The target was a DUF4258 domain-containing protein from Candidatus Woesearchaeota.

Target sequence: MMNIRIIKITPATVLKVFDKHNVLQEEIEQALRNGRPRIRTAGAEQYVAIGKAKDRHLTIFFRYDASTKEAEITTAYPSSEKQIKAYKKR

Starting nanobody, with residues numbered sequentially along the chain: EVQLQASGGGLVQAGGSLRLSCAASGRISSDDFMAWFRQAPGKEREFVTAILLSSGRASYTDSVKGRFTISRDNAKNTVYLEMNSLKPEDTAVYYCATLPVGSSSSLTNAADYFYWGQGTQVTVSS

The two are predicted to dock like this:
């Protein structure tokens, strides 16, 4: 299981995920900290998580630095029904 | 330096409507959020809704979804809260506030908001 010490999100990403996807920064943090996230690789140092925030599941893309245990959020959006089904089959 | 003036509160019967206004003076960035919070007697100030000024996209707390609508008029530096189907539970002092986007900002956390208006009282009688 990945150990995430710090979650980083830039102001540009905060605006993007809110404006384009109606996702709040605190939902991203909840999904990763307390949302029982399923995490898999999506490329070099790129990861995707599906985790539950208060009212819904989020699909969250981030870069992870294993030496500092920092996750930098690149985007997030509400999970599709197909993604939630895949998450629940685990 | 931003000054916010909230207005439009009043007494209304359950099921009624009110429209609140929050006029801003001073520097407002299109990358700012403007929000409404409310505080009932003996309770903590709670998030109601916020709008991103550049796009007009809004977020609402669950208890007001479908009943309240936030909007903005950037030419007037004003946001509005149209409150419909009002319930006694909506009785509170309503505050508007601004949040510049930055690292670690939380849209729903009152402590992260920089500028606050004076409150306007909304009272919903049963």
């Amino acid at each position: 299981m990945m150990n995430i010490r710090i979650i980083k999100i830039t102001p540009a990403t905060v605006l993007k995920v809110f404006d384009k996807h109606n996702v709040l920064q605190e939902e991203i943090e909840q999904a990763l900290r307390n949302g029982r996230p399923r995490i898999r690789t999506a490329g070099a140092e790129q990861y995707v998580a599906i985790g539950k925030a208060k009212d819904r599941h989020l699909t969250i893309f981030f870069r992870y630095d294993a030496s500092t245990k920092e996750a930098e959020i690149t985007t997030a959006y509400p999970s599709s029904e197909k993604q939630i089904k895949a998450y629940k089959k685990r | 330096e931003v000054q916010l003036q909230a207005s439009g509160g009043g007494l209304v019967q359950a099921g009624g409507s009110l429209r609140l206004s929050c006029a801003a003076s001073g520097r407002i960035s299109s990358d700012d959020f403007m929000a409404w919070f409310r505080q009932a007697p003996g309770k903590e100030r709670e998030f109601v809704t916020a709008i991103l000024l550049s796009s007009g996209r809004a977020s609402y707390t669950d208890s007001v979804k479908g009943r309240f609508t936030i909007s903005r008029d950037n030419a007037k530096n004003t946001v509005y809260l149209e409150m419909n189907s009002l319930k006694p539970e909506d009785t509170a002092v309503y505050y508007c506030a601004t949040l510049p986007v930055g690292s670690s900002s939380s849209l729903t956390n009152a402590a992260d908001y920089f500028y606050w208006g004076q409150g306007t009282q909304v009272t919903v009688s049963s």

All structures and outcomes here were computed by prediction, and none was measured in an assay.

## Trial 1: Ser59Ile

Against the target, Ser59Ile made for a worse predicted binder than the baseline, the best design so far, which at this point was the starting nanobody. The mutation exchanged a small hydroxyl side chain in the binder's CDR2 for a branched hydrophobic one. Neither version could be placed on the target with confidence, so no contact explained the loss, and the serine stayed.

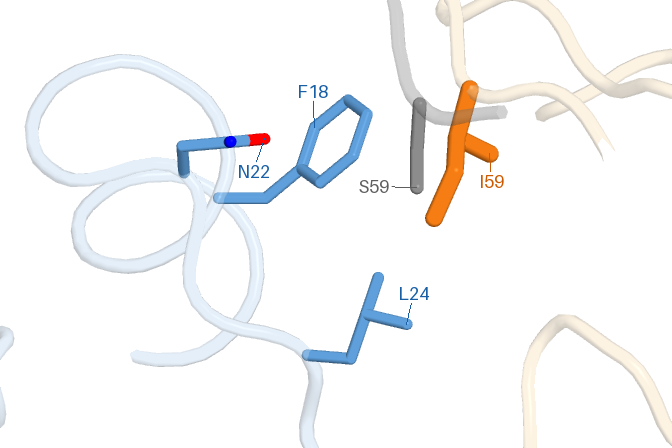
Ser59Ile near target Phe18, Asn22 and Leu24, with the old side chain in gray, the new one in orange and target residues in blue. These views use one predicted model apiece and draw its polar contacts as dashes; only those that persist from model to model count as bonds in the text.

## Trial 2: Val101Lys

Val101Lys was annotated as affinity-reducing in the prediction. It put a long, positively charged side chain in place of a compact hydrophobic one in CDR3. Lysine is costly to bury without an acidic partner, but the docking was too uncertain to show whether that mattered here. The valine was retained.

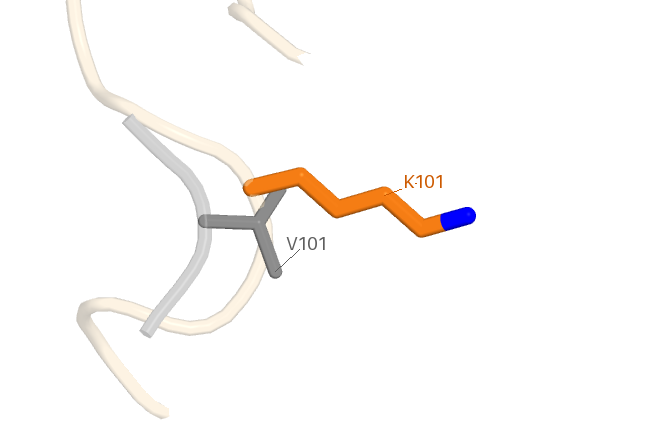
Val101Lys, with the old binder laid onto the new pose and no target residue near enough to draw.

## Trial 3: Val101Ala and Ser105Asn

The variant with Val101Ala and Ser105Asn was expected to bind the target worse. One mutation trimmed hydrophobic surface from CDR3, while the other added a polar amide to the same loop. Without a dependable pose or a test of either alone, the loss could not be assigned, and both were dropped.

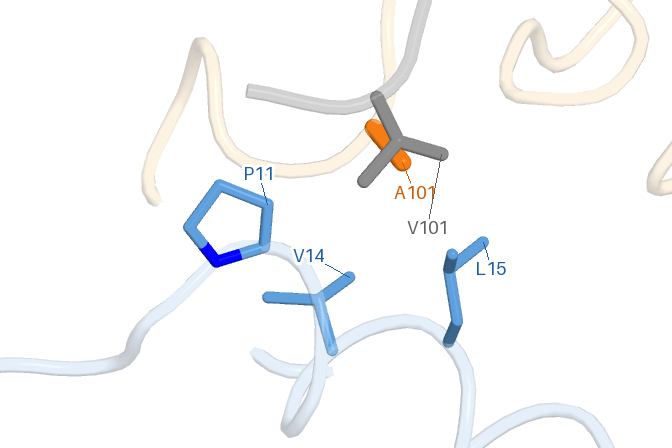
Val101Ala beside target Pro11, Val14 and Leu15.

## Trial 4: Arg57Leu

Relative to the baseline, Arg57Leu made the nanobody a poorer binder in the model. Leucine removed a positive charge and the side chain's hydrogen-bond donors from this CDR2 position. No reliable interface showed what the arginine had been contributing, but it remained in the design.

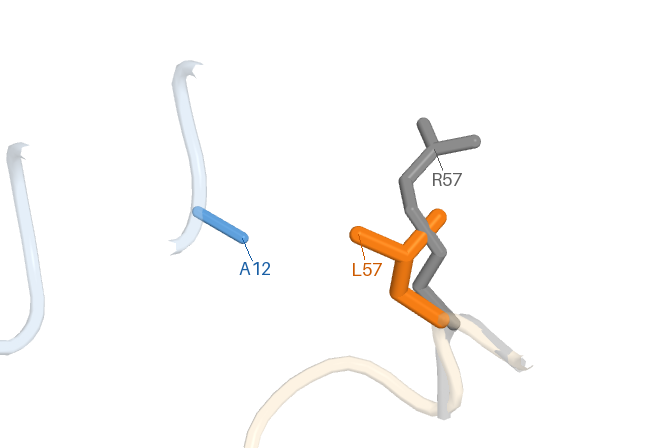
Arg57Leu near target Ala12, with the old binder laid onto the new pose.

## Trial 5: Ser55Val and Ser105Thr

According to the prediction, the variant with Ser55Val and Ser105Thr bound the target worse than the baseline. Both mutations introduced beta-branched side chains, with valine giving up a hydroxyl in CDR2 and threonine preserving one in CDR3. The binding mode was still unresolved, and the result applied only to the pair, which was discarded.

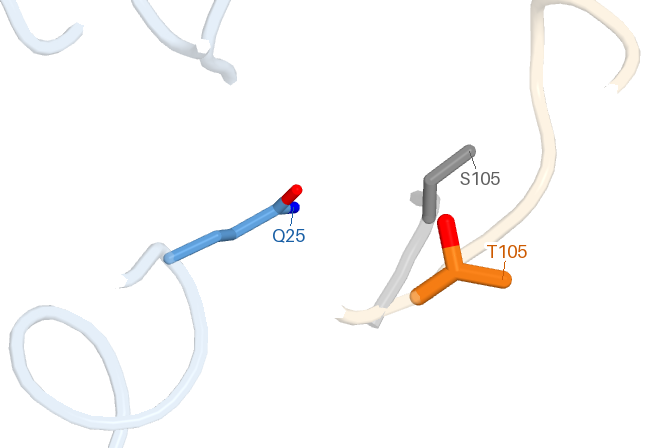
Ser105Thr beside target Gln25.

## Trial 6: Asp31Met

Asp31Met made for a weaker modelled binder. A short acidic side chain in CDR1 became a longer, flexible hydrophobic one. Methionine can adapt to many nonpolar surfaces, but no trustworthy placement emerged to show it meeting one. The aspartate was kept.

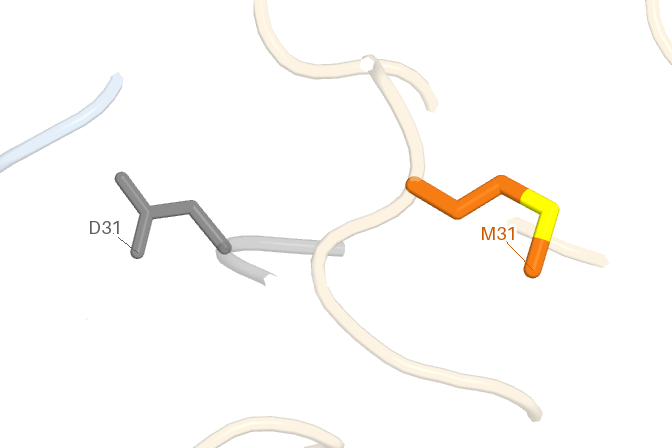
Asp31Met, with the old binder superposed on the new pose and no target residue within drawing range.

## Trial 7: Ser55Gly

The computed annotation for Ser55Gly was affinity-reducing. Glycine removed the hydroxyl and gave the CDR2 backbone more freedom. Both substitutions tried here had taken away that hydroxyl, a possible hint that it mattered, although neither had a credible pose and the valine had not been tested alone. The baseline was unchanged.

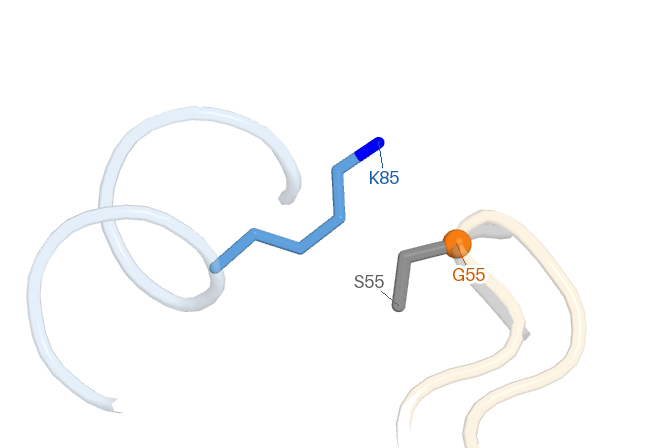
Ser55Gly near target Lys85, with the old binder laid onto the new pose.

## Trial 8: Arg57Lys and Thr108Asn

The variant with Arg57Lys and Thr108Asn was predicted to bind less well. Both mutations were fairly conservative, keeping a positive charge in CDR2 and a polar side chain in CDR3 while altering their hydrogen-bonding geometry. The complex remained too uncertain to implicate either, and neither was carried forward.

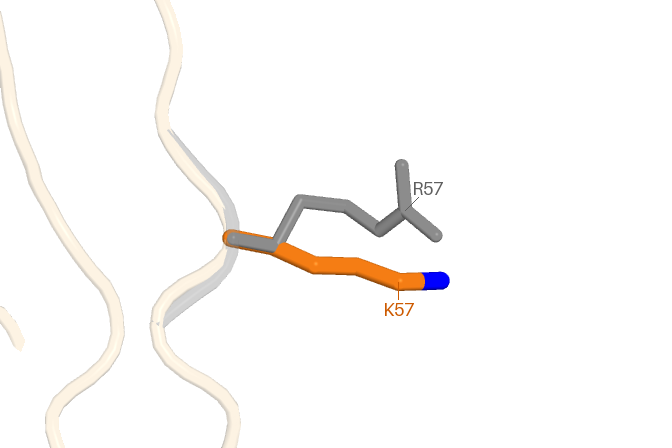
Arg57Lys, with the old binder superposed on the new pose and no target residue close enough to show.

## Trial 9: Phe33His

Compared with the baseline, Phe33His gave a poorer predicted binder. Histidine kept an aromatic ring in CDR1 but made it smaller and more polar. Again there was no settled pose from which to read a cause, and the phenylalanine stayed.

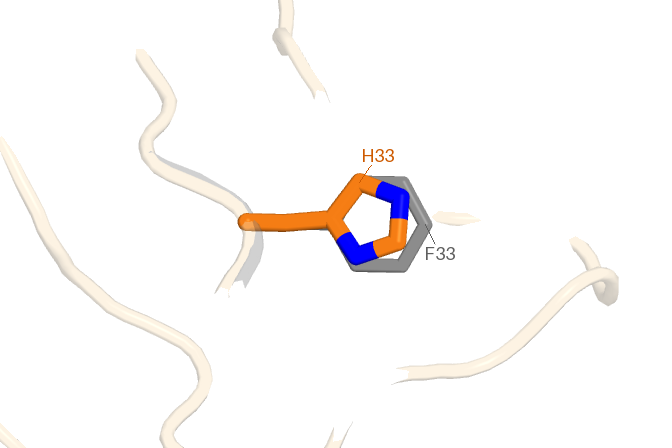
Phe33His, with the old binder laid onto the new pose and no target residue near enough to draw.

## Trial 10: Gly102Thr and Ser106Arg

According to the prediction, the variant with Gly102Thr and Ser106Arg bound far better than the baseline. For the first time, the nanobody had a pose clear enough to interpret. In CDR3, Arg106 packed against target Glu26 and formed a salt bridge with target Glu29, while Thr102 only grazed the target's Pro11, Val14 and Gln25.

Arginine suited this acidic helix because its long side chain could lie along one glutamate while its charged tip reached another. Threonine might also have helped by restricting a loop that glycine had left flexible. The contacts made arginine the more obvious contributor, but this trial could not separate the two. Both entered the new baseline.

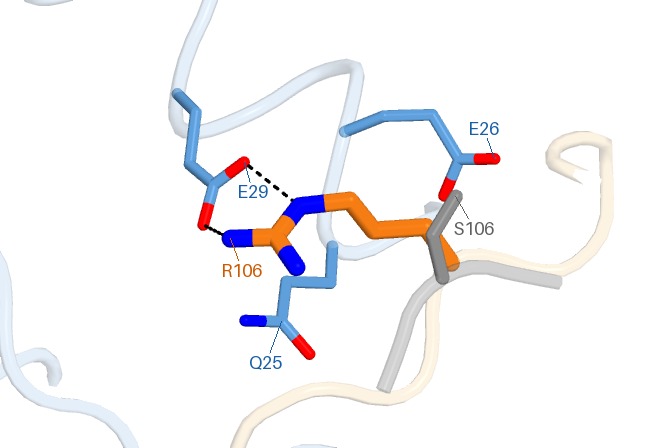
Ser106Arg with target Gln25, Glu26 and Glu29.

## Trial 11: Ala58Tyr

Against the target, Ala58Tyr made for a much worse predicted binder. The alanine in CDR2 had only brushed target Phe18 and Asn22, and the far larger tyrosine did no more. Meanwhile, binder Leu52 lost its packing against target Asp19, and binder Ser105 lost its backbone hydrogen bond to target Gln25.

Because the losses extended into CDR3, the ring probably disturbed how the nanobody sat on the target. It had added bulk without adding useful contact, and the alanine was retained.

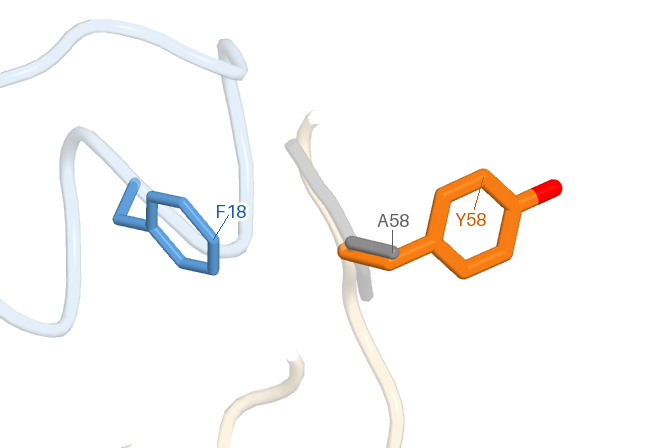
Ala58Tyr beside target Phe18.

## Trial 12: Ser59Arg

Ser59Arg was annotated as affinity-enhancing in the prediction. The serine had packed only against target Phe18. Arginine kept that contact, extended the packing to target Leu24, hydrogen-bonded to the backbone of target Asn22 and formed a salt bridge with target Glu27. Binder Leu107 also came to rest against target Leu24.

The site seemed to suit a side chain with a nonpolar stem and a charged tip, enough to outweigh the nearby positive charge of target Arg56. Isoleucine in trial 1 could not have supplied the polar interactions, although it had been tested on a design without a settled pose. Arg59 joined the baseline.

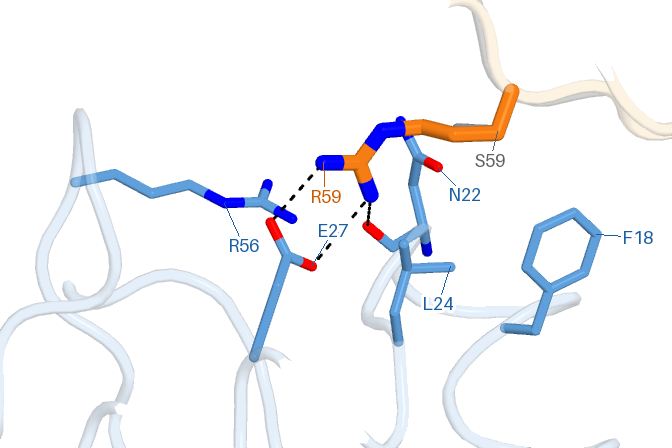
Ser59Arg among target Phe18, Asn22, Leu24, Glu27 and Arg56.

## Trial 13: Ser105Gly

The Ser105Gly variant was expected to bind the target about the same. The serine had made a backbone hydrogen bond to target Gln25, whereas glycine made only glancing contact with it. Binder Ser103 lost its backbone hydrogen bond to Gln25 as well.

These losses did not explain the even outcome. They suggested that the hydrogen bonds were dispensable in this setting, or that a more flexible loop compensated for them. With no gain, the baseline kept its serine.

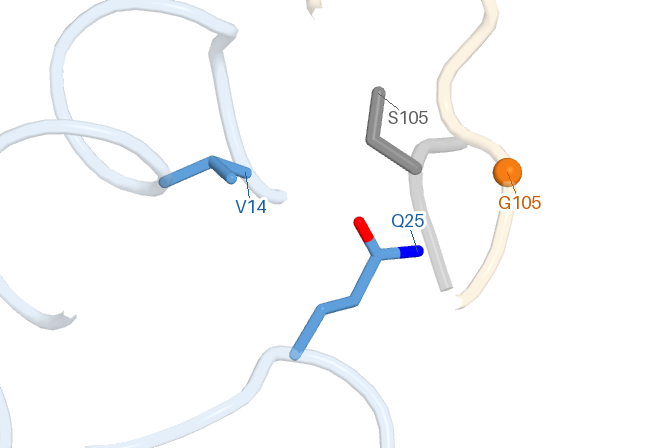
Ser105Gly near target Val14 and Gln25.

## Trial 14: Leu52Gln

Relative to the baseline, Leu52Gln made the nanobody a poorer binder in the model. The CDR2 leucine had packed against target Leu15, Phe18 and Asp19. Glutamine still reached Leu15 and Phe18 but lost Asp19, and binder Ser55 lost its hydrogen bond to that same aspartate.

A polar amide is a less natural partner for a hydrophobic patch, but the packing there survived. The loosened hold on Asp19 was therefore the likelier cause, and the leucine stayed.

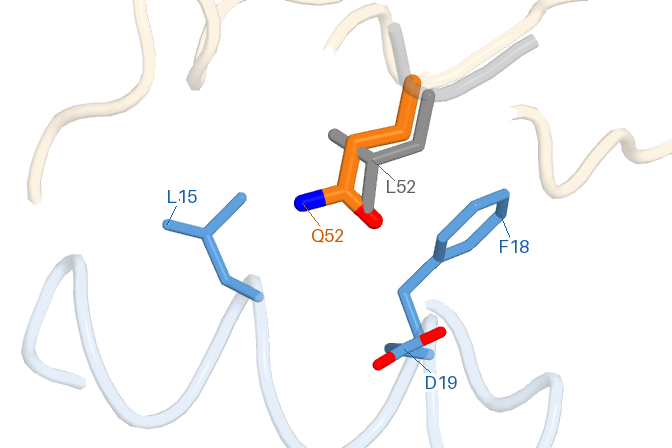
Leu52Gln with target Leu15, Phe18 and Asp19.

## Trial 15: Ser105Thr

According to the prediction, the Ser105Thr variant bound better than the baseline. Threonine preserved the backbone hydrogen bond to target Gln25 and added packing against target Val14. Its extra methyl group plausibly supplied nonpolar surface that serine and glycine lacked.

The same mutation had been part of the unsuccessful pair in trial 5, where it accompanied Ser55Val on the starting design. Either that partner or the different background could have masked its value. Thr105 was carried forward.

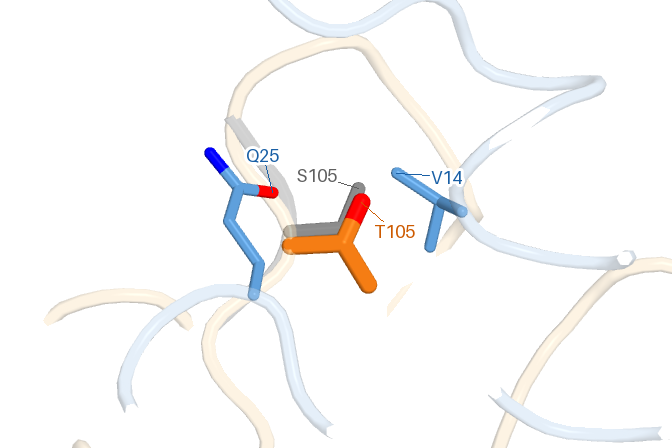
Ser105Thr with target Val14 and Gln25.

## Trial 16: Thr105Ala and Arg106Ser

Together, Thr105Ala and Arg106Ser made for a far worse modelled binder. Alanine gave up the packing on target Val14 and the backbone hydrogen bond to target Gln25, keeping only a light touch on the latter. Ser106 still packed against target Glu26 and gained a hydrogen bond to it, but the salt bridge to target Glu29 was gone.

Since glycine had been tolerated in place of serine at position 105, losing the arginine may have been the larger blow. That remained an inference, because the mutations came together. Both were rejected.

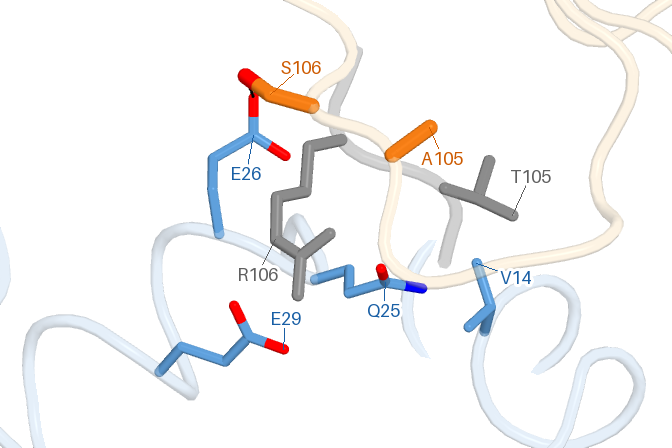
Arg106Ser and Thr105Ala with target Val14, Gln25, Glu26 and Glu29.

## Trial 17: Leu52Gln

On the baseline that now carried Thr105, the computed annotation for Leu52Gln was roughly affinity-neutral. Leucine and glutamine both packed against target Leu15 and Phe18, and binder Phe33 gained packing against target Leu15.

Unlike in trial 14, the leucine had no contact with target Asp19 to lose, and binder Ser55 kept its hydrogen bond there. This supported the idea that the earlier penalty arose around Asp19, although the new Phe33 contact might also have compensated. Glutamine offered no advantage and was not adopted.

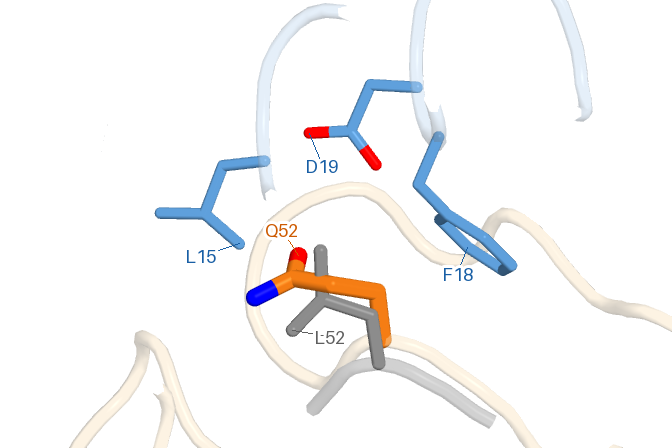
Leu52Gln beside target Leu15, Phe18 and Asp19.

## The final design and what the target favored

The best design overall came from trial 15 and carried Ser59Arg, Gly102Thr, Ser105Thr and Ser106Arg. It had a confidently modelled interface and was predicted to bind far better than the starting nanobody.

Final sequence: EVQLQASGGGLVQAGGSLRLSCAASGRISSDDFMAWFRQAPGKEREFVTAILLSSGRARYTDSVKGRFTISRDNAKNTVYLEMNSLKPEDTAVYYCATLPVTSSTRLTNAADYFYWGQGTQVTVSS

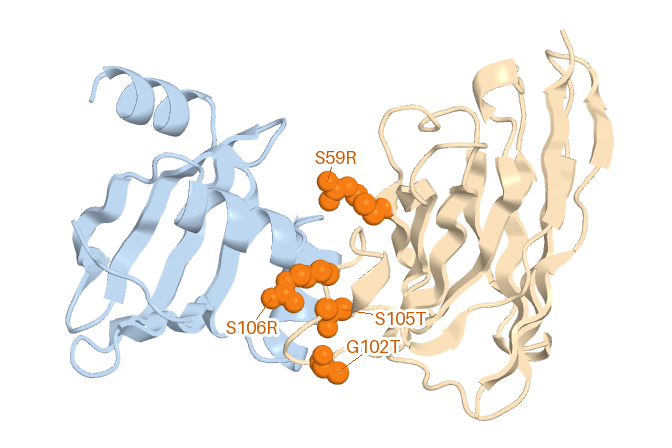
The whole final complex, with the target in pale blue, the binder in pale orange and side chains that differ from the start as orange spheres.

The predictions favored a binder that covered a largely helical hydrophobic patch and paired with the acidic residues beside it. Binder Val101 packed against target Pro11, Val14 and Leu15, and binder Asp31 also lay against Leu15. Target Phe18 was a hub for binder Phe33, Leu52, Arg57, Arg59 and Leu107. These contacts pointed to side chains with nonpolar surface, although position 52 accepted glutamine in one background. At binder position 105, threonine was preferred, probably because it reached target Val14.

Around that patch, the models favored long, positive side chains at binder positions 59 and 106, facing target Glu27 and Glu29. The evidence was cleanest for Arg59, which was tested alone. Binder Ser55 and Arg57 hydrogen-bonded to the side chain and backbone of target Asp19, respectively. CDR3 backbone hydrogen bonds ran from Ser103 and Thr105 to target Gln25, and from Leu107 and Thr108 to target Glu26, which the Thr108 hydroxyl also engaged.

The predictions argued against a bulky ring at binder position 58, against shortening the side chains at 105 and 106 together, and against changes that loosened the hold on target Asp19. Like charges remained close between binder Arg59 and target Arg56, and between binder framework Asp62 and target Asp55, but whether relieving them would help was not tested.